The nanobody covered a patch of β-strands and adjoining loops on the bacterial protein YaeQ, where aromatic and small side chains lie among polar and acidic ones. All structures and binding effects described here were computed, and none was measured.

YaeQ sequence: MAQKATIYKAHINVADMDRHVYLDVPHTVACHPSETHRRLMLRLLAWALNADENLTFTKGMSSTDEPDLWTKSLSDEIELWIDLGLPDEKRIRKASNRAKKVIIFAYGNNAATAWWQQNKSKITQSDNISVIYIDDETLSQLESILARTMQIQLTIESEQAWLTSGETSITITPEWWHR

Starting nanobody: QVQLVESGGGLVQAGGSLRLSCAASGRTGDVLLYGWFRQAQGKEREFVATINVETGKTYYTNSVKGRFTISRDDATNTVYLQMNSLKPEDTAIYYCAALSIRRTGDGQPKRAKFYWGQGTQVTVSS

Structure prediction before any mutation:
């Protein structure tokens, strides 16, 4: 039997004091049975950290040709490609060639470290790829706020981020492995 | 709980000036940033200017740089927006805003919240 995606609603308010971006956006996102709750919450965090009126979620895991999030120009050029996880060399090369800028949100503890060692040389040779690491403790805290309907405030100041939802507060200090 | 009351809006001819004021009251000790935003008819609210309470650093949207100045009088908890060389495209409702951050006893953020005033109309005639 095929399992159905679960629909989540996340209203995200972003106050990014570093980029001076202030947005208040309702999202409806589907979580496919093959997607962990951890990955779903990382998708929402990645959106909020890069908030832009034109930043959208894609088909993600169900497409080999799309990132997890992107921005496109009016002429359909990919300006920003965001991948979550540990893309292989072929995927990294595709993203770098198709988009003006690529950000990889790496996670998975020891697997992420091994992936980084394998790919660091090629990633750093490219001039349009950045890598940010999100640790397991942060992801576990994000999972604790997952609900069918969520109200999320993200505030970013001096490269620190504070995410609040109800009574929960999460401090996120992004760890850039490469900028 | 921060209350914000704007004043100083009105009708002005292109090339003119206005000074907006925003009186802040309530729990203002937790405010990290004050700002001015505006909303033209049929458009989304947009950022105009901000001032950081601790550092005094200011930031402006590109369309107002060199024409608008945000400032703050700490003694009176009043935030100002001096608007010079006004253009018809500056016509909007102007809102004062405050970003408040409350922290736990160990310094960790507990809650961040924007507070908004009710707005003051600025109309620039050609």
């Amino acid at each position: 039997m095929a399992q159905k995606a679960t629909i989540y609603k996340a209203h995200i308010n972003v106050a990014d004091m570093d980029r001076h971006v202030y947005l208040d956006v309702p999202h409806t996102v589907a979580c496919h049975p093959s997607e962990t709750h951890r990955r779903l919450m990382l998708r929402l965090l990645a959106w909020a950290l890069n908030a832009d009126e034109n930043l959208t979620f894609t088909k993600g895991m169900s497409s080999t040709d799309e990132p997890d999030l992107w921005t496109k120009s009016l002429s359909d050029e990919i300006e920003l490609w965001i991948d979550l996880g540990l893309p292989d060399e072929k995927r990294i090369r595709k993203a770098s060639n198709r988009a003006k800028k690529v950000i990889i949100f790496a996670y998975g503890n020891n697997a992420a470290t091994a992936w980084w060692q394998q790919n660091k040389s090629k990633i750093t040779q490219s001039d349009n790829i950045s890598v940010i690491y999100i640790d397991d403790e942060t992801l576990s805290q994000l999972e604790s706020i997952l609900a069918r309907t969520m109200q999320i405030q993200l505030t970013i100041e001096s490269e620190q981020a504070w995410l609040t939802s109800g009574e929960t507060s999460i401090t996120i200090t992004p760890e850039w492995w490469h900028r | 709980q921060v209350q914000l009351v704007e004043s100083g809006g009105g009708l002005v001819q292109a090339g003119g000036s206005l000074r907006l004021s925003c009186a802040a009251s309530g729990r203002t000790g937790d405010v990290l940033l004050y700002g001015w935003f505006r909303q033209a008819q049929g458009k989304e609210r947009e950022f105009v200017a901000t001032i950081n309470v601790e550092t005094g650093k200011t930031y402006y949207t590109n369309s107002v740089k060199g024409r608008f100045t945000i400032s703050r009088d700490d003694a009176t908890n009043t935030v100002y927006l001096q608007m010079n060389s006004l253009k018809p495209e500056d016509t909007a409702i102007y809102y004062c805003a405050a970003l408040s951050i409350r922290r736990t006893g160990d310094g960790q953020p507990k809650r961040a919240k924007f507070y908004w005033g009710q707005g003051t109309q600025v109309t620039v005639s050609s």

Numbering runs sequentially along each chain, not by an antibody scheme. All replacements were in the binder, and each round was compared with the baseline, the best design up to that point. Initially, binder framework residues F37 and F47 joined CDR2 residue T50 against target Y22, CDR1 met target M17, and CDR3 reached target W162.

Round 1 tested L32P/T50V/A112E/F114N. Binder L32 had rested on target M17, T50 on Y22 and F114 (CDR3) on A15, while A112 (CDR3) grazed Q153, T155 and T164. Predicted binding was essentially unchanged, and the baseline stayed. In a different pose, V50 still met target Y22, N114 brushed H20, and P32 and E112 had no stable partner.

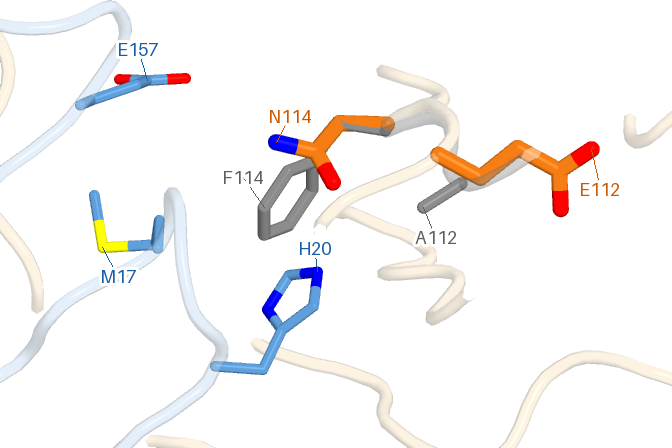
F114N and A112E near target M17, H20 and E157, with the old binder overlaid on the new pose (old side chains gray, new orange, target residues blue). Each close-up shows one of several predicted models, with close polar atoms joined by dashes; a bond that most other predictions lack is treated as absent in the text.

Round 2 introduced L99Y/P109L/K110H/R111H in CDR3. Binder L99 had skimmed target M17 and T155, and K110 had skimmed T164, E167 and S169. P109 had contacted W162 and made a backbone hydrogen bond to S169, while R111 bonded to the G166 backbone. Predicted binding was weaker, and no reliable pose emerged. Losing the proline's rigidity may have loosened the loop, although no replacement was isolated.

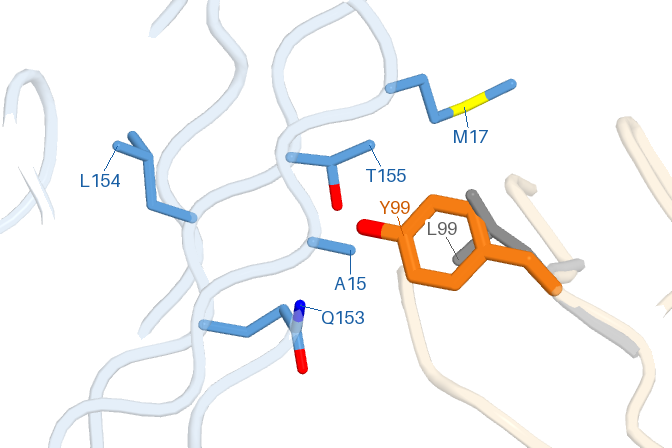
L99Y overlaid on the baseline pose, near target A15, M17, Q153 and T155.

In round 3, T50E/N52L/P109N/F114L altered the binder's contacts with target Y22 (T50), W162 and S169 (P109) and A15 (F114), plus the marginal approach of N52 (CDR2) to M17 and E157. The variant was a poorer predicted binder and could not be placed with confidence. Burying a charge against target Y22 was one possible cost.

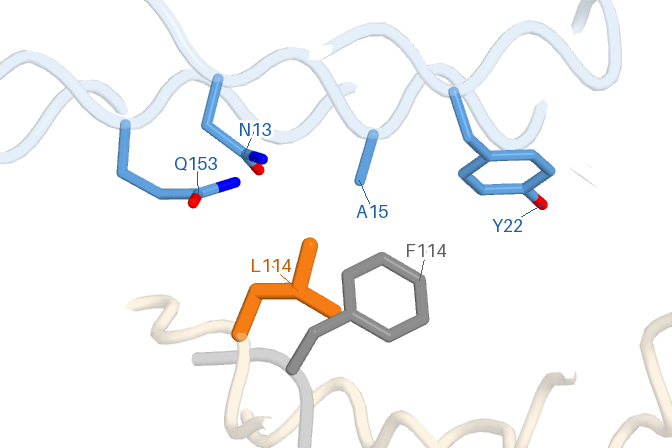
F114L beside target N13, A15, Y22 and Q153.

Round 4 combined N52H/Y59H/P109L/K110M. Binder Y59 (CDR2) had lain against target H20, N52 near M17 and E157, and P109 and K110 around W162 and S169. Predicted affinity was lower, with an uncertain pose. Disturbing both CDR2 and CDR3 may have left too little support.

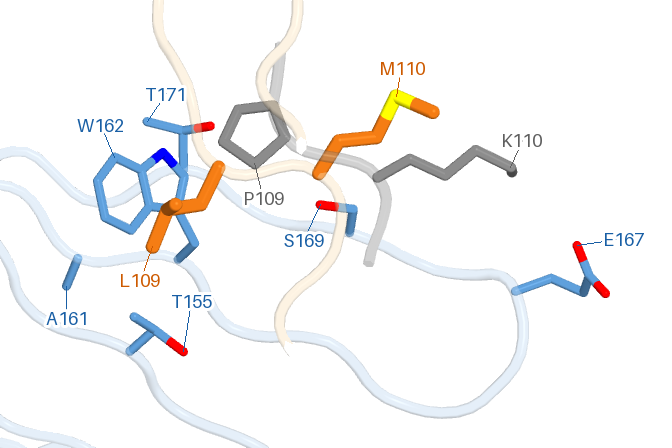
P109L and K110M overlaid on the baseline pose, near target W162, E167 and S169.

Y59T/L99F/P109T/A112L followed in round 5. Binder Y59 had engaged target H20 and P109 had engaged W162 and S169, whereas L99 and A112 only fringed the area around T155. Predicted binding was reduced, and the placement was unresolved. Every variant so far lacking P109 had fared this way, but each carried other replacements.

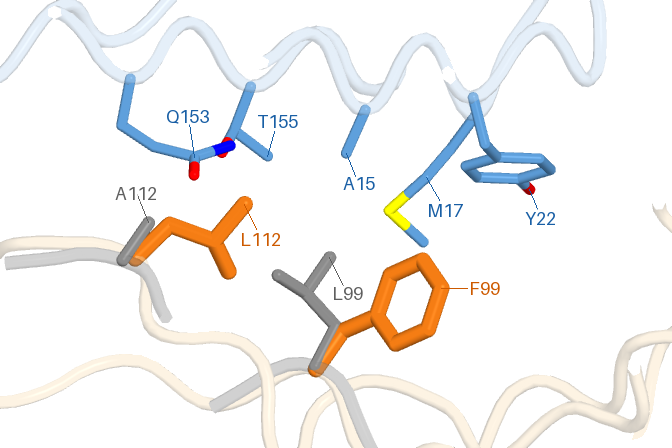
A112L and L99F overlaid on the baseline pose, near target A15, M17, Q153 and T155.

Round 6 tested Y59L alone, replacing the binder ring that lay on target H20. Predicted binding was weaker, without a dependable pose. Tyrosine's broad ring and hydroxyl probably suited the histidine better than an aliphatic side chain did, consistent with the earlier variants carrying H59 or T59.

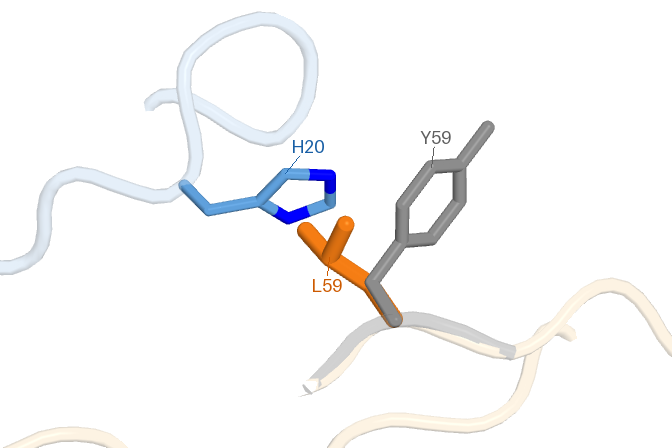
Y59L overlaid on the baseline pose, beside target H20.

In round 7, F114P removed the CDR3 ring that covered target A15. The result was a poorer predicted binder whose position remained unclear. Proline has little reach and restricts the backbone, which may have distorted the base of the loop.

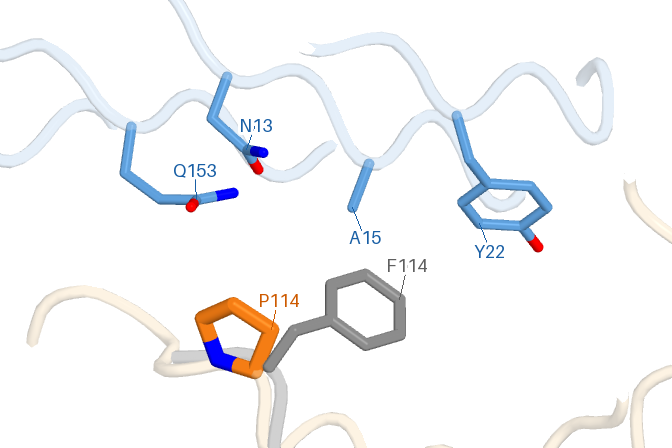
F114P overlaid on the baseline pose, near target N13, A15, Y22 and Q153.

Round 8 made I101F, at a CDR3 residue that leaned on target W162. Predicted affinity was lower, and no convincing pose was found. The larger ring may not have fitted beside the tryptophan.

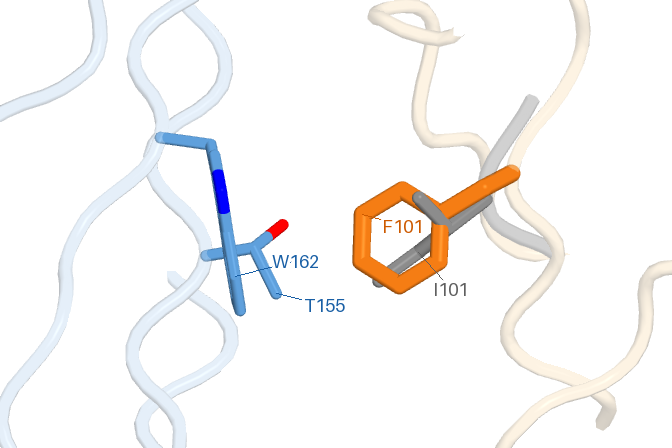
I101F overlaid on the baseline pose, near target T155 and W162.

Round 9 tested F114M, again at the binder residue over target A15. Predicted binding was much stronger, and this design became the baseline. M114 lay against target N13, and binder L33 (CDR1) moved from M17 to Y22. The framework also engaged target D24, through a salt bridge from R45 and contact from W116. Methionine's long, unbranched side chain may have let the binder settle in a way that phenylalanine, leucine, asparagine and proline did not.

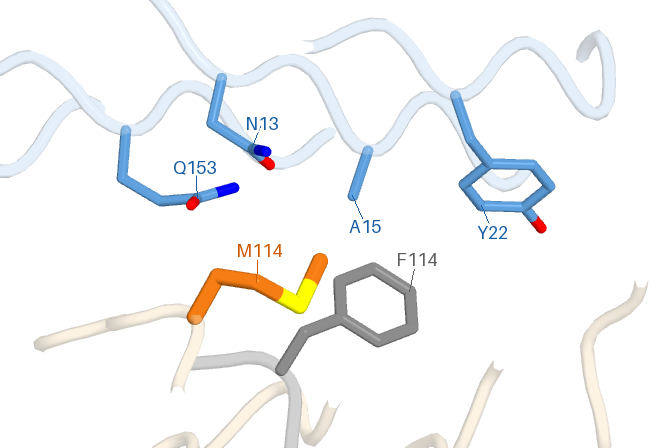
F114M beside target N13, A15, Y22 and Q153.

Round 10 applied Y59S/P109L/K110S/R111K. In the new baseline, binder Y59 touched and hydrogen-bonded to target H20, P109 rested on S169, K110 lay on W162 with a backbone bond to S169, and R111 formed a salt bridge with E167. Predicted binding was greatly reduced, leaving no trustworthy pose. Loss of Y59 probably contributed, given round 6.

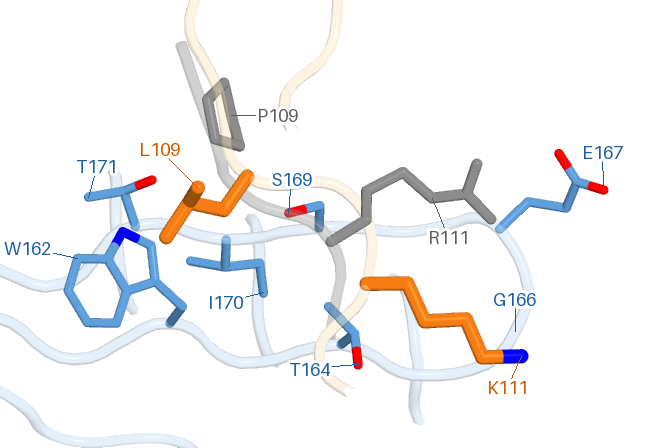
P109L and R111K near target W162, G166, E167 and S169.

Round 11 introduced N52K/K57S/R111I/A112F. Binder N52 had grazed target M17, K57 (CDR2) had no lasting contact, R111 paired with E167, and A112 made a backbone hydrogen bond to T164. Predicted affinity was higher, and all four replacements entered the baseline. K52 lay along target M17 and formed a salt bridge with E157, while S57 remained unengaged. I111 met T164 and E167, and binder R102 took over the E167 salt bridge. F112 covered T155 and W162 and kept the backbone bond. Added nonpolar coverage and charge pairing likely helped, although their shares could not be separated.

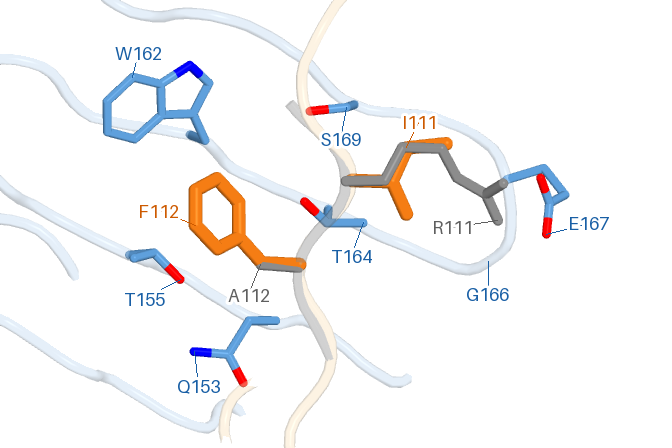
R111I and A112F near target T155, W162, T164 and E167.

In round 12, D30N neutralized a CDR1 residue with no steady hold on the target. The variant was a much poorer predicted binder. N30 made no lasting contact either, but the salt bridge from binder R45 to target D24 disappeared. Local contacts did not explain the result.

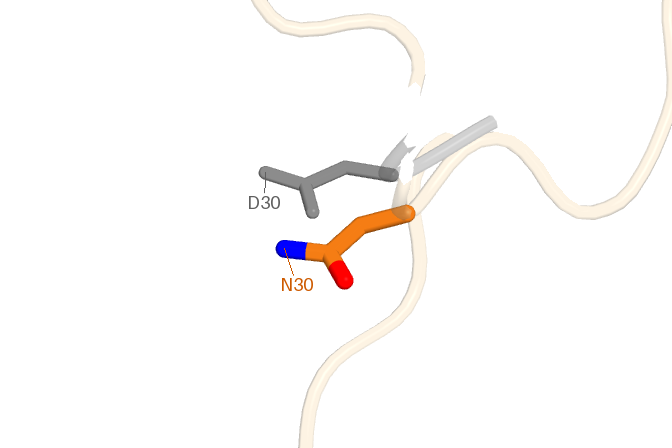
D30N, with the old binder overlaid on the new pose and no target residue close enough to draw.

Round 13 tested L32M/L33H/I111F/F112Y. Binder L32 had contacted target M17, L33 had met Y22, I111 lay on T164 and E167, and F112 covered T155 and W162 while bonding to T164. Predicted binding was far weaker. The pose shifted: M32 disengaged, H33 met M17 and hydrogen-bonded to E157, F111 moved to W162, Y112 touched T155, E157 and W162, and L99 reached M17. These contacts apparently could not offset losing the T164 backbone bond, the contact of binder T50 with Y22, and the salt bridges to D24 and E167.

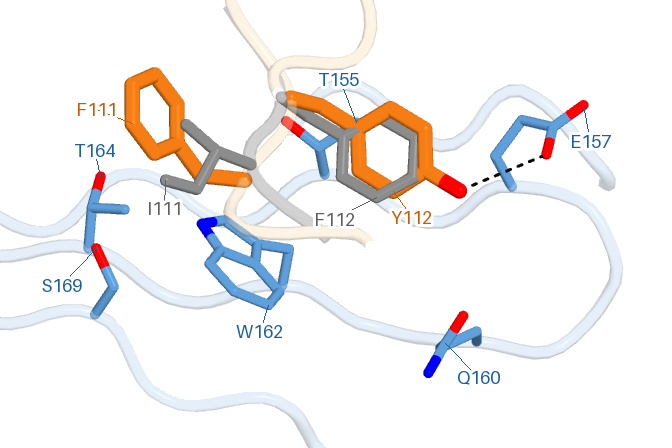
F112Y and I111F near target T155, E157, W162 and T164, with the old binder overlaid on the new pose.

Round 14 made L99T, where the binder's leucine lightly touched target A15, M17, Q153 and T155. Predicted affinity was much lower. T99 grazed only A15 and T155, and binder L33 gained contact with M17. Leucine may have filled a space or supported CDR3 in a way the smaller, polar threonine could not; the aromatic replacements here, never tested alone, had also appeared in poorer designs.

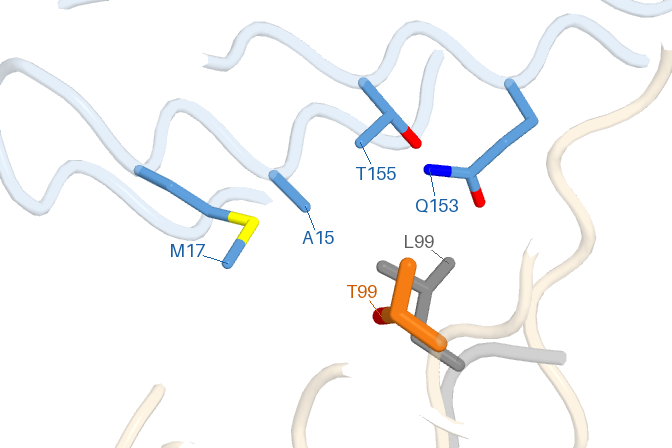
L99T near target A15, M17, Q153 and T155.

In round 15, F112L replaced the binder ring that covered target T155 and W162 and whose backbone bonded to T164. Predicted binding was reduced. L112 kept those contacts, but binder W116 lost touch with target D24. The flat ring probably fitted against the tryptophan more fully than leucine did.

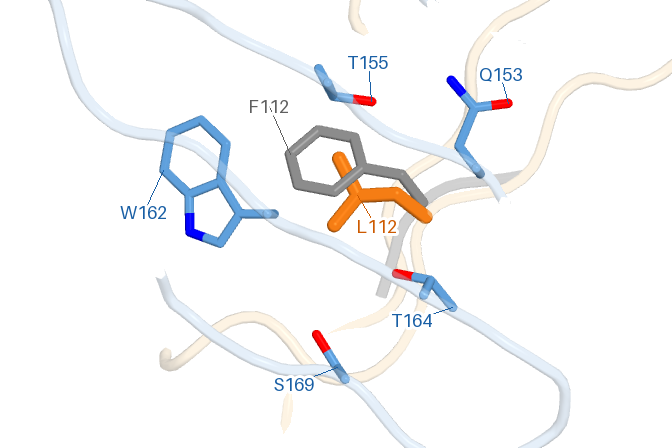
F112L near target T155, W162 and T164.

The best design was that of round 11, carrying N52K/K57S/R111I/A112F/F114M. It was a far better predicted binder than the start, with a confidently modelled interface.

Final nanobody: QVQLVESGGGLVQAGGSLRLSCAASGRTGDVLLYGWFRQAQGKEREFVATIKVETGSTYYTNSVKGRFTISRDDATNTVYLQMNSLKPEDTAIYYCAALSIRRTGDGQPKIFKMYWGQGTQVTVSS

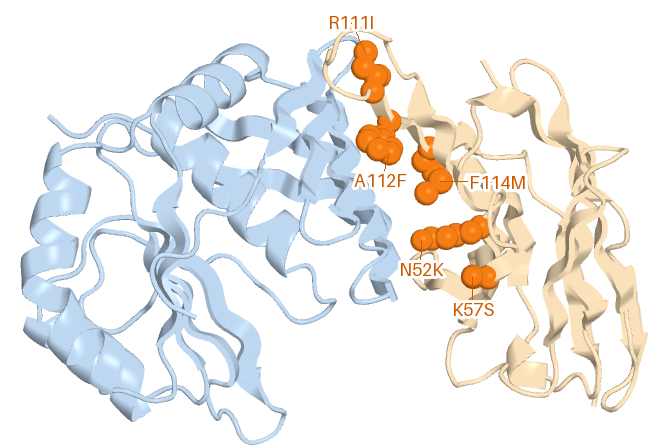
The whole final complex, with YaeQ pale blue, the nanobody pale orange and side chains that differ from the start as orange spheres.

Overall, the predictions favored nonpolar coverage of target Y22 (by binder L33, F37, F47 and T50), M17 (by L32) and W162 (by F112 and the stem of K110), with CDR3 backbone bonds to T164 and S169. Binder R45, K52 and R102 supplied positive partners for target D24, E157 and E167. The clearest single preferences in the binder were flexible methionine at 114, tyrosine at 59 against target H20, phenylalanine at 112 and leucine at 99. The predictions argued against proline at 114, a ring at 101 (tested only in the starting design), neutralizing D30 and, less conclusively, replacing P109. Slight or absent contact did not make a position safe to change.